Biochemist: The target is a DUF503 domain-containing protein from Actinomycetota: MPAFVCLIEVRLHLNDSHDLKGKRKLLHSLKAQLRQRFGASVAEVDGHDTWQRTTLVCALVGGGDVGRRADDLERHVEARCPDGCIFERDLLSLADIRG

The starting binder is an antibody Fv: VH: EVQLVQSGAEVKKPGSSVKVSCKASGGTFRNYAISWVRQAPGQGLEWMGGITPNFGVINYAQKFQGRVTITADESTSTAYMELSSLRSEDTAVYYCARAGKGRSVSFASWGQGTLVTVSS VL: NFMLTQPHSVSESPGKTVTISCTRSSGGIGGDGVYWYQQRPGSAPTTVIYRDDKRASGVPDRFSGSIDSSSNSASLTISGLKTEDEADYYCQSSSIIKRVIVFGGGTKLTVL

Folding the sequences together gives this model.
């Protein structure tokens, strides 16, 4: 049975509808939801110079349904960040990882 | 629907630089990735690089690293591609293309193309 | 980096069906999606299929896209072939790990 890793890079821009503390709380909640609802491993990637821009890297491991799970994850994020979401993804088999 | 209008054709000498502009009209500029793709006469499409203005992300194809500079001016909704140290093999039509909402690697809209001719 | 391999040319008669293949050399074909572009002579490319199987606005429903994960390939299928479909067709895929967007070599469709 083939196994895949789907890497999803999520770039977020959080608008000024909340103060900084509120935006950090929203981001924390979003990461928890991605872990719990979609089974994703989630990391926040530093390298941005403003609190308004955040990059998350998500990983989903599974079989043939991993693409659909990635679609569901992206819809979830998009609903909570309508003005600033950009997604990129790779699908990697074990062969791709081994080289 | 977004329209992308590029600057006019240019004739350049080897060793010089060219800067092509791509003005977006309709829709929001800063939330969309803009890519540059070239096509030499009789050849296929070749991705050069792209920019996502709202996120400050710029990626270049390895082949052009060090020779290409991609920028954007949000106030005029214009992206730019500058290619330096021009050679005859850089003769091509240069296209800008804009990604669809929420993506940076799709090309939903294309500019009309800019012919750059490099000759001695 | 990876490559996308397309046949150099295909031809078929009006009213028939043609399929253009696009095989990815490494990494999964269905990651960020496969895109198909049509380019008529002297014109800029236009998008016909985005994200594997979705038709761009204004594209006739006789154009369809599909993915075959087992062969790591994508296909563009044009049914009810018309002379106006005569064009070059390019597939496109990407990799975020390698920070690259790749086009296939292109396929010239001739309608005889």
């Amino acid at each position: 049975m083939p196994a895949f890793v789907c890497l999803i890079e999520v770039r977020l821009h959080l608008n000024d509808s909340h103060d900084l503390k509120g935006k950090r709380k929203l981001l924390h909640s979003l990461k928890a939801q991605l872990r719990q609802r979609f089974g994703a491993s989630v990391a926040e990637v530093d390298g941005h110079d403003t609190w308004q821009r955040t990059t998350l890297v998500c990983a989903l491991v599974g079989g043939g349904d991993v693409g659909r799970r990635a679609d569901d994850l992206e819809r979830h994020v998009e609903a909570r960040c309508p003005d600033g979401c950009i997604f990129e993804r790779d699908l990697l088999s074990l062969a791709d990882i081994r080289g | 629907e977004v329209q992308l209008v590029q600057s006019g054709a240019e004739v350049k000498k080897p060793g010089s630089s060219v800067k092509v502009s791509c003005k977006a009209s309709g829709g929001t500029f800063r939330n969309y990735a803009i890519s540059w793709v070239r096509q030499a006469p009789g050849q296929g499409l070749e991705w050069m690089g792209g920019i996502t203005p709202n996120f400050g992300v710029i990626n270049y194809a390895q082949k052009f690293q060090g020779r290409v500079t991609i920028t954007a001016d949000e106030s005029t909704s214009t992206a730019y591609m500058e290619l330096s140290s021009l050679r005859s093999e850089d003769t091509a039509v240069y296209y800008c293309a804009r990604a669809g909402k929420g993506r940076s690697v799709s090309f939903a809209s294309w500019g009309q193309g800019t012919l750059v001719t490099v000759s001695s | 980096n990876f490559m996308l391999t397309q046949p150099h040319s295909v031809s078929e008669s009006p009213g028939k069906t043609v399929t253009i293949s696009c095989t990815r050399s490494s990494g999964g074909i269905g990651g960020d999606g496969v895109y198909w572009y049509q380019q008529r002579p002297g014109s800029a490319p236009t998008t016909v299929i985005y994200r594997d199987d979705k038709r761009a606005s204004g594209v006739p429903d006789r154009f369809s896209g599909s993915i075959d994960s087992s062969s790591n390939s994508a296909s563009l299928t044009i049914s009810g072939l018309k002379t106006e479909d005569e064009a070059d067709y390019y597939c496109q895929s990407s990799s975020i790990i390698k920070r690259v967007i790749v086009f296939g070599g292109g396929t010239k469709l001739t309608v005889l």

Where do they meet?

Structural biologist: Mainly along target strands carrying L7 to H13, R53 and C85 to L92, with helix residues D71, E74 and D96 nearby. Binder residues are marked HC or LC for heavy or light chain, numbered sequentially along each; unmarked residues are the target's. All structures and outcomes here are computed predictions, untested by experiment.

Biochemist: HC N54 rests against H13, and its backbone hydrogen-bonds to R53. What's the verdict on HC N54->L?

Structural biologist: Favourable: predicted binding improves, making this the current lead. Both contacts persist, although LC R99 loses its salt bridge to E9. Leucine may offer the histidine ring a better nonpolar surface.

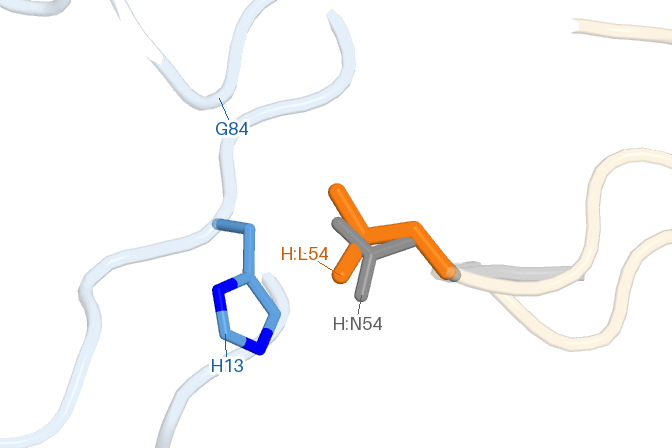
HC N54->L near H13 and G84, with the old side chain gray, the new one orange and target residues blue. Here and below, any dashes link polar atoms that lie close in one sampled model; the text goes by what most predictions agree on, which may be fewer bonds.

Biochemist: LC I97 lies against L7, D90 and L92. Does LC I97->M leave binding intact?

Structural biologist: Yes, essentially untouched in the prediction, so the current lead stands. Methionine stops packing against D90 but keeps the backbone hydrogen bond to it and still reaches both leucines, which apparently suffices.

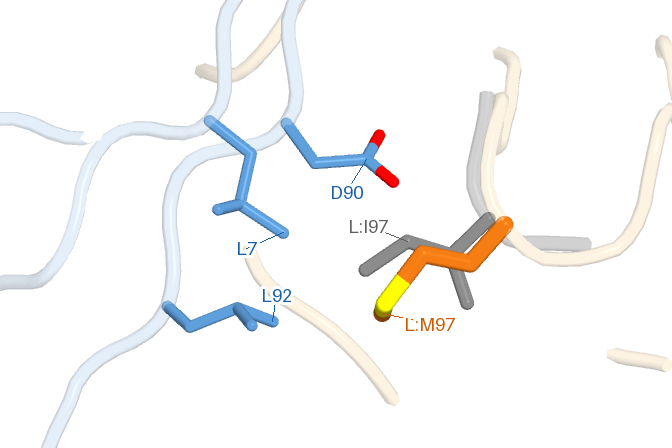
LC I97->M beside target L7, D90 and L92.

Biochemist: HC G102 pairs backbone to backbone with F87. Estimate whether HC G102->R improves, impairs, or maintains binding.

Structural biologist: Likely impairs. Arginine keeps that bond and adds a salt bridge to E78, while HC S104 loses its packing against E88. These contacts don't readily explain the decline; perhaps the loop needs glycine's flexibility.

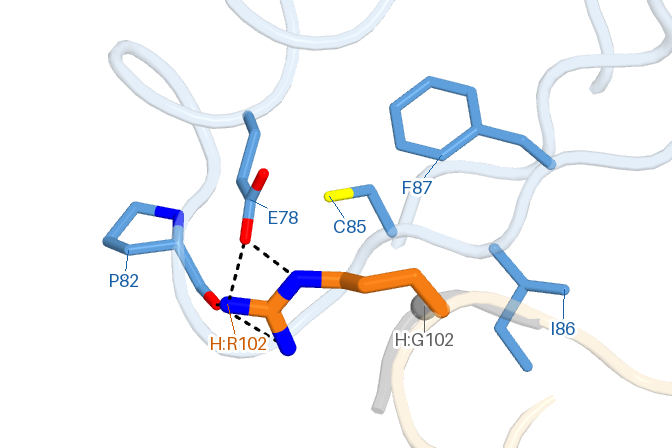
HC G102->R with target E78 and F87.

Biochemist: LC G28 bonds to the backbone of L91, and LC G30 grazes that residue. What's the verdict on LC G28->A with LC G30->I?

Structural biologist: Very unfavourable, with much weaker predicted binding and no reliable placement of the antibody. Replacing both glycines may distort the loop, but neither edit can be blamed alone.

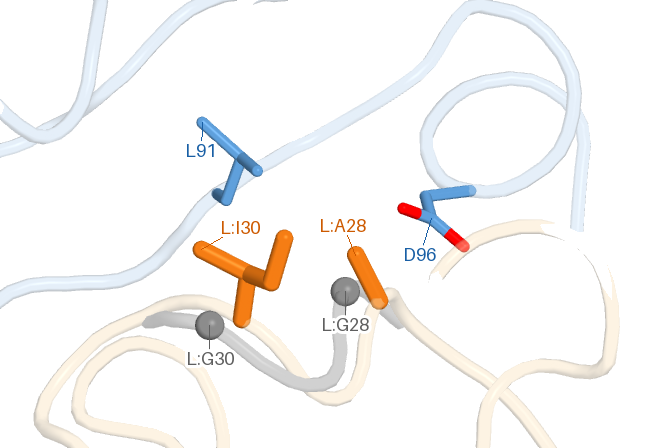
LC G28->A and LC G30->I with target L91 and D96.

Biochemist: LC G31 skims R89, D90 and L91, while LC I96 covers E88 to D90. Does LC G31->D with LC I96->E leave binding intact?

Structural biologist: No, modelled binding is severely impaired, and no convincing complex emerges. Both edits put negative charge near D90, so repulsion is plausible.

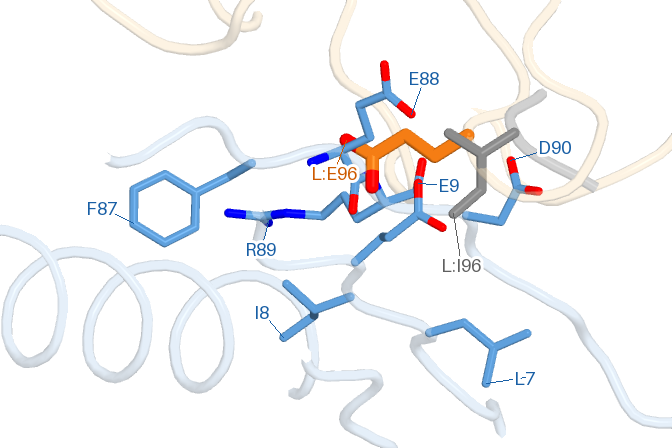
LC I96->E overlaid on the earlier design's pose, near target E9, E88 and D90.

Biochemist: LC R51 forms salt bridges with D71 and E74, though it also sits near R89. Would LC R51->N improve, impair, or maintain binding?

Structural biologist: Likely impair. Asparagine makes no lasting target contact, and the HC F55 backbone loses its bond to R53. Reaching the acidic helix seems to outweigh any repulsion from R89.

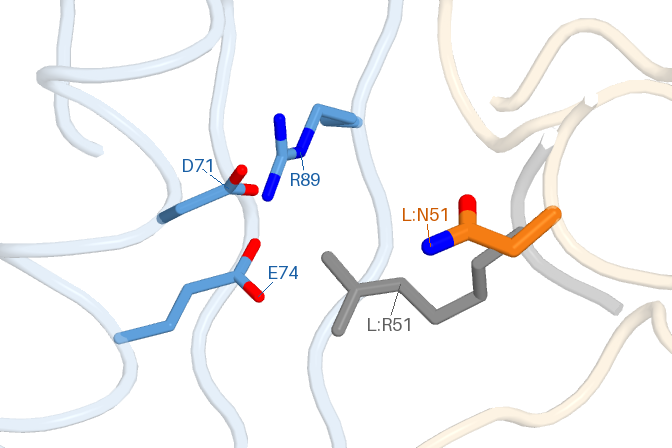
LC R51->N with target D71, E74 and R89.

Biochemist: Back to LC I97, against L7, D90 and L92. What's the verdict on LC I97->V?

Structural biologist: Unfavourable, with weaker binding expected. The backbone bond to D90 survives, but the packing goes, as do bonds elsewhere to R53 and D96. Valine is probably too short for a patch that isoleucine and methionine both reach.

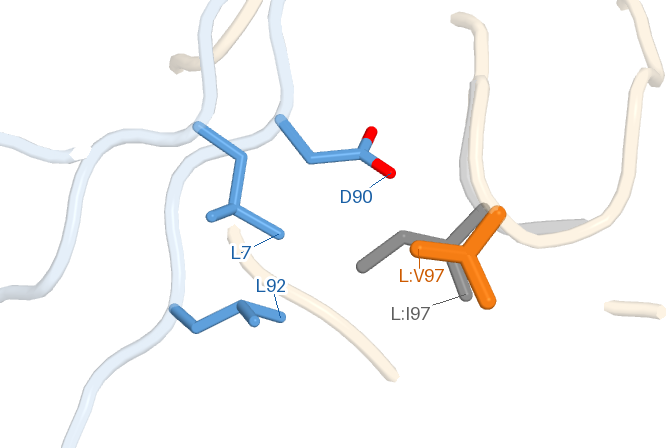
LC I97->V beside target L7, D90 and L92.

Biochemist: HC V105 only brushes E88. Does HC V105->S leave binding intact?

Structural biologist: Yes, and it's predicted to improve it, so this design becomes the current lead. Serine's contact is just as slight, and HC S104 stops packing against E88, leaving the gain unexplained. A small polar group may simply suit these charged surroundings.

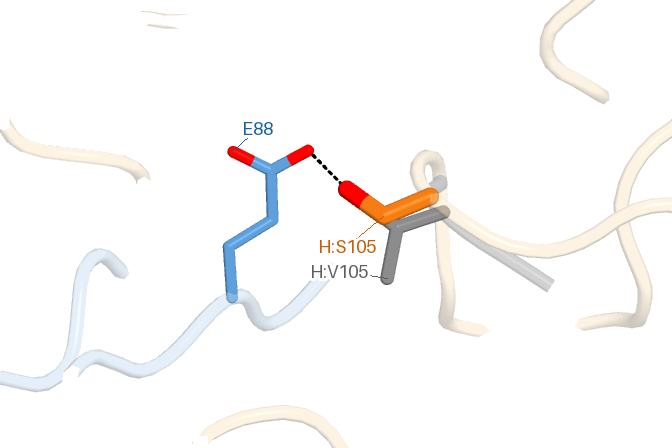
HC V105->S near target E88.

Biochemist: LC G31 lightly touches R89, D90 and L91. Estimate the effect of LC G31->D alone.

Structural biologist: It likely impairs binding severely, leaving no dependable pose. This edit could therefore account for its earlier pairing's result. Aspartate may repel D90, or any side chain may be too bulky here.

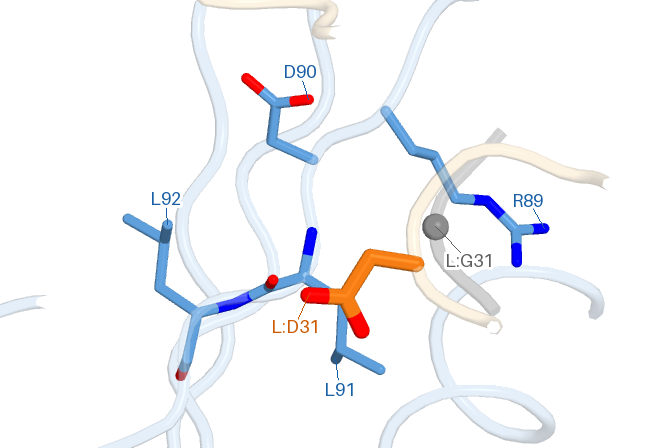
LC G31->D overlaid on the earlier design's pose, beside target R89 to L92.

Biochemist: HC T52 grazes I86, and LC I96 lies across E88, R89 and D90. What's the verdict on HC T52->E with LC I96->L?

Structural biologist: Favourable: computed binding improves, and both edits join the current lead. Glutamate forms a salt bridge with R11 and presses against I86, despite nearby E88. Leucine keeps the old contacts and adds L7 and E9. HC V57 and HC R103 lose some packing. Charge pairing, broader coverage or both could explain the gain.

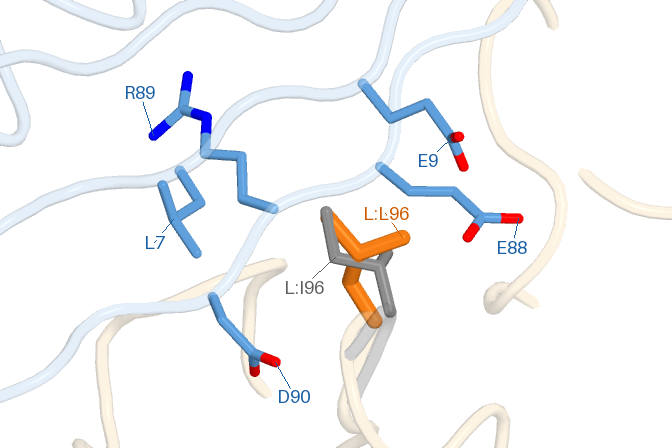
LC I96->L with target L7, E9 and E88 to D90.

Biochemist: HC V57 now only just reaches R11. Does HC V57->A leave binding intact?

Structural biologist: No, it's predicted to impair binding. Alanine has no consistent target contact. So small a loss hardly explains the result, though valine might also support its own loop.

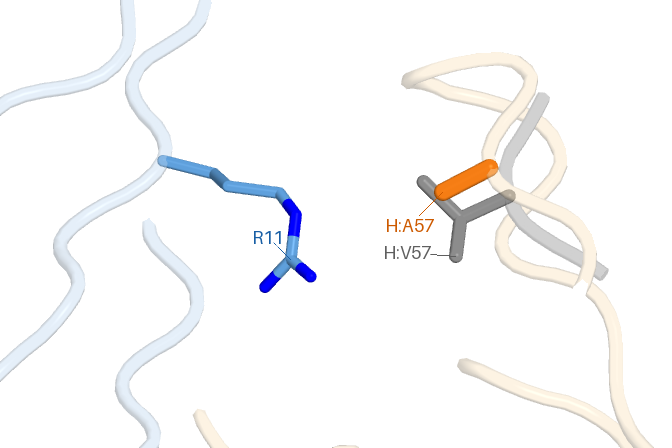
HC V57->A near target R11.

Biochemist: LC G30 makes glancing contact with L91. Estimate whether LC G30->Y improves, impairs, or maintains binding.

Structural biologist: Likely maintains, so glycine stays. Tyrosine settles against L91 and LC R99 gains a salt bridge to E88, but LC S95 loses its bond to D90 and LC I97 loses some packing. Gains and losses may cancel.

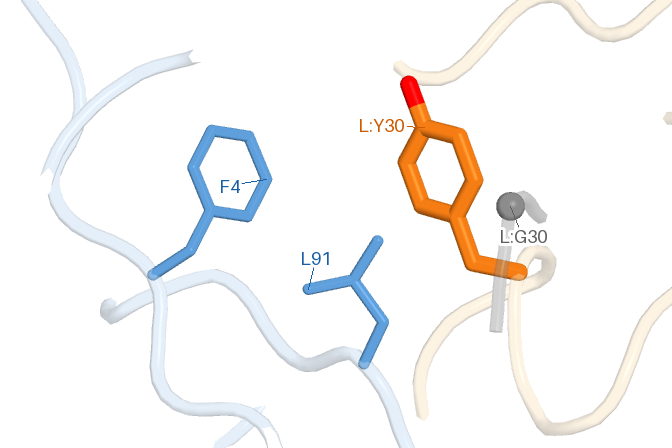
LC G30->Y with target F4 and L91.

Biochemist: LC G28 bonds to L91's backbone; LC D32 lies against E88 and R89, bonding to the latter's backbone. What's the verdict on LC G28->A with LC D32->R?

Structural biologist: Unfavourable, with weaker modelled binding. Alanine touches L91, but its backbone bonds to D96 instead. Arginine retains only packing against R89. LC R51 loses its bridge to D71, and HC R103 its bond to F87. Positive charge beside R89 may be disruptive, though the edits' effects can't be separated.

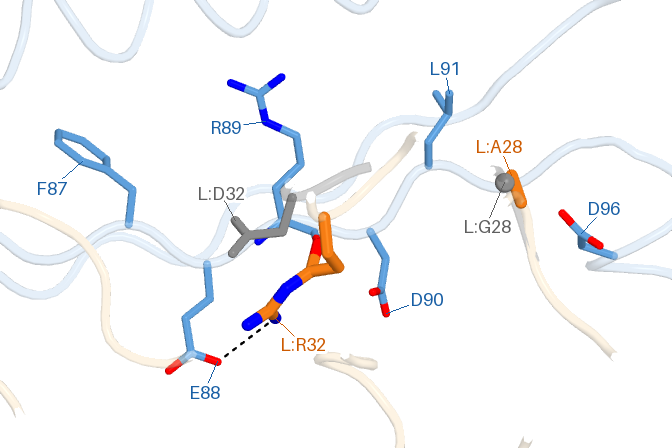
LC G28->A and LC D32->R with target E88, R89, L91 and D96.

Biochemist: HC E52 pairs with R11, and LC D32 contacts E88 and R89. Does HC E52->V with LC D32->Y leave binding intact?

Structural biologist: No, predicted binding falls sharply. Valine merely brushes I86, and tyrosine rests on R89 without the hydrogen bond. The same links to D71 and F87 disappear, despite new backbone bonds from HC S104 and HC S105 to E88. Removing two carboxylates near target arginines probably costs more than those bonds recover.

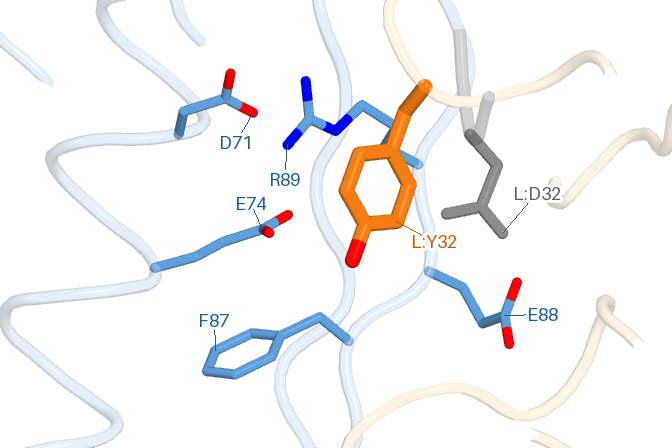
LC D32->Y with target D71, F87, E88 and R89.

Biochemist: HC F55 nestles among R11, L12, H13, R53 and I86. Would HC F55->H improve, impair, or maintain binding?

Structural biologist: Likely maintain, leaving the current lead unchanged. Histidine loses R53 but keeps the rest and hydrogen-bonds to G84's backbone. Either flat ring seems to fit.

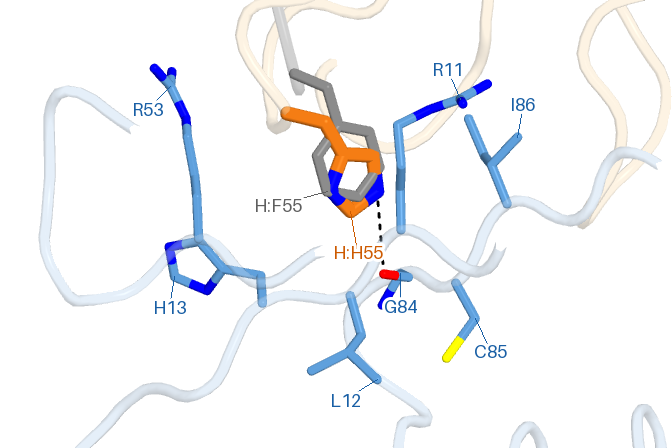
HC F55->H among target R11, L12, H13, G84 and I86.

Biochemist: Which design comes out best overall?

Structural biologist: The one combining HC N54->L, HC V105->S, HC T52->E and LC I96->L. Its predicted binding is far better than the start's, with moderate confidence in the interface. Its sequence is: VH: EVQLVQSGAEVKKPGSSVKVSCKASGGTFRNYAISWVRQAPGQGLEWMGGIEPLFGVINYAQKFQGRVTITADESTSTAYMELSSLRSEDTAVYYCARAGKGRSSSFASWGQGTLVTVSS VL: NFMLTQPHSVSESPGKTVTISCTRSSGGIGGDGVYWYQQRPGSAPTTVIYRDDKRASGVPDRFSGSIDSSSNSASLTISGLKTEDEADYYCQSSSLIKRVIVFGGGTKLTVL

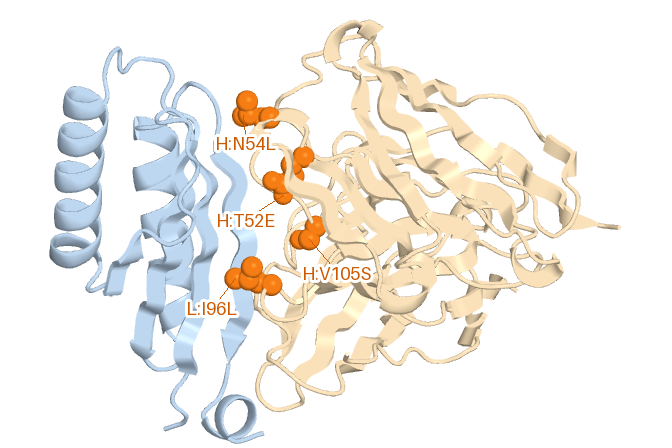
The final complex, with the target pale blue, the binder pale orange and side chains that differ from the start as orange spheres.

Biochemist: So what does this target want from a binder?

Structural biologist: The predictions favour hydrogen bonds to the strand backbone at F87, R89 and L91, supplied by HC G102, HC R103, LC D32 and LC G28. Around these, they favour leucine at HC 54, a flat ring at HC 55, valine over alanine at HC 57, serine at HC 105, and a nonpolar side chain at LC 97 long enough to reach L7 and L92. LC R51 suits the acidic helix, while HC E52 facing R11 and LC L96 spanning the strands are supported as a pair.

They argue against aspartate at LC 31, arginine at HC 102, and shortening LC R51 or LC I97. Replacing LC G28 or LC D32 also looks risky, though that evidence comes only from combined edits.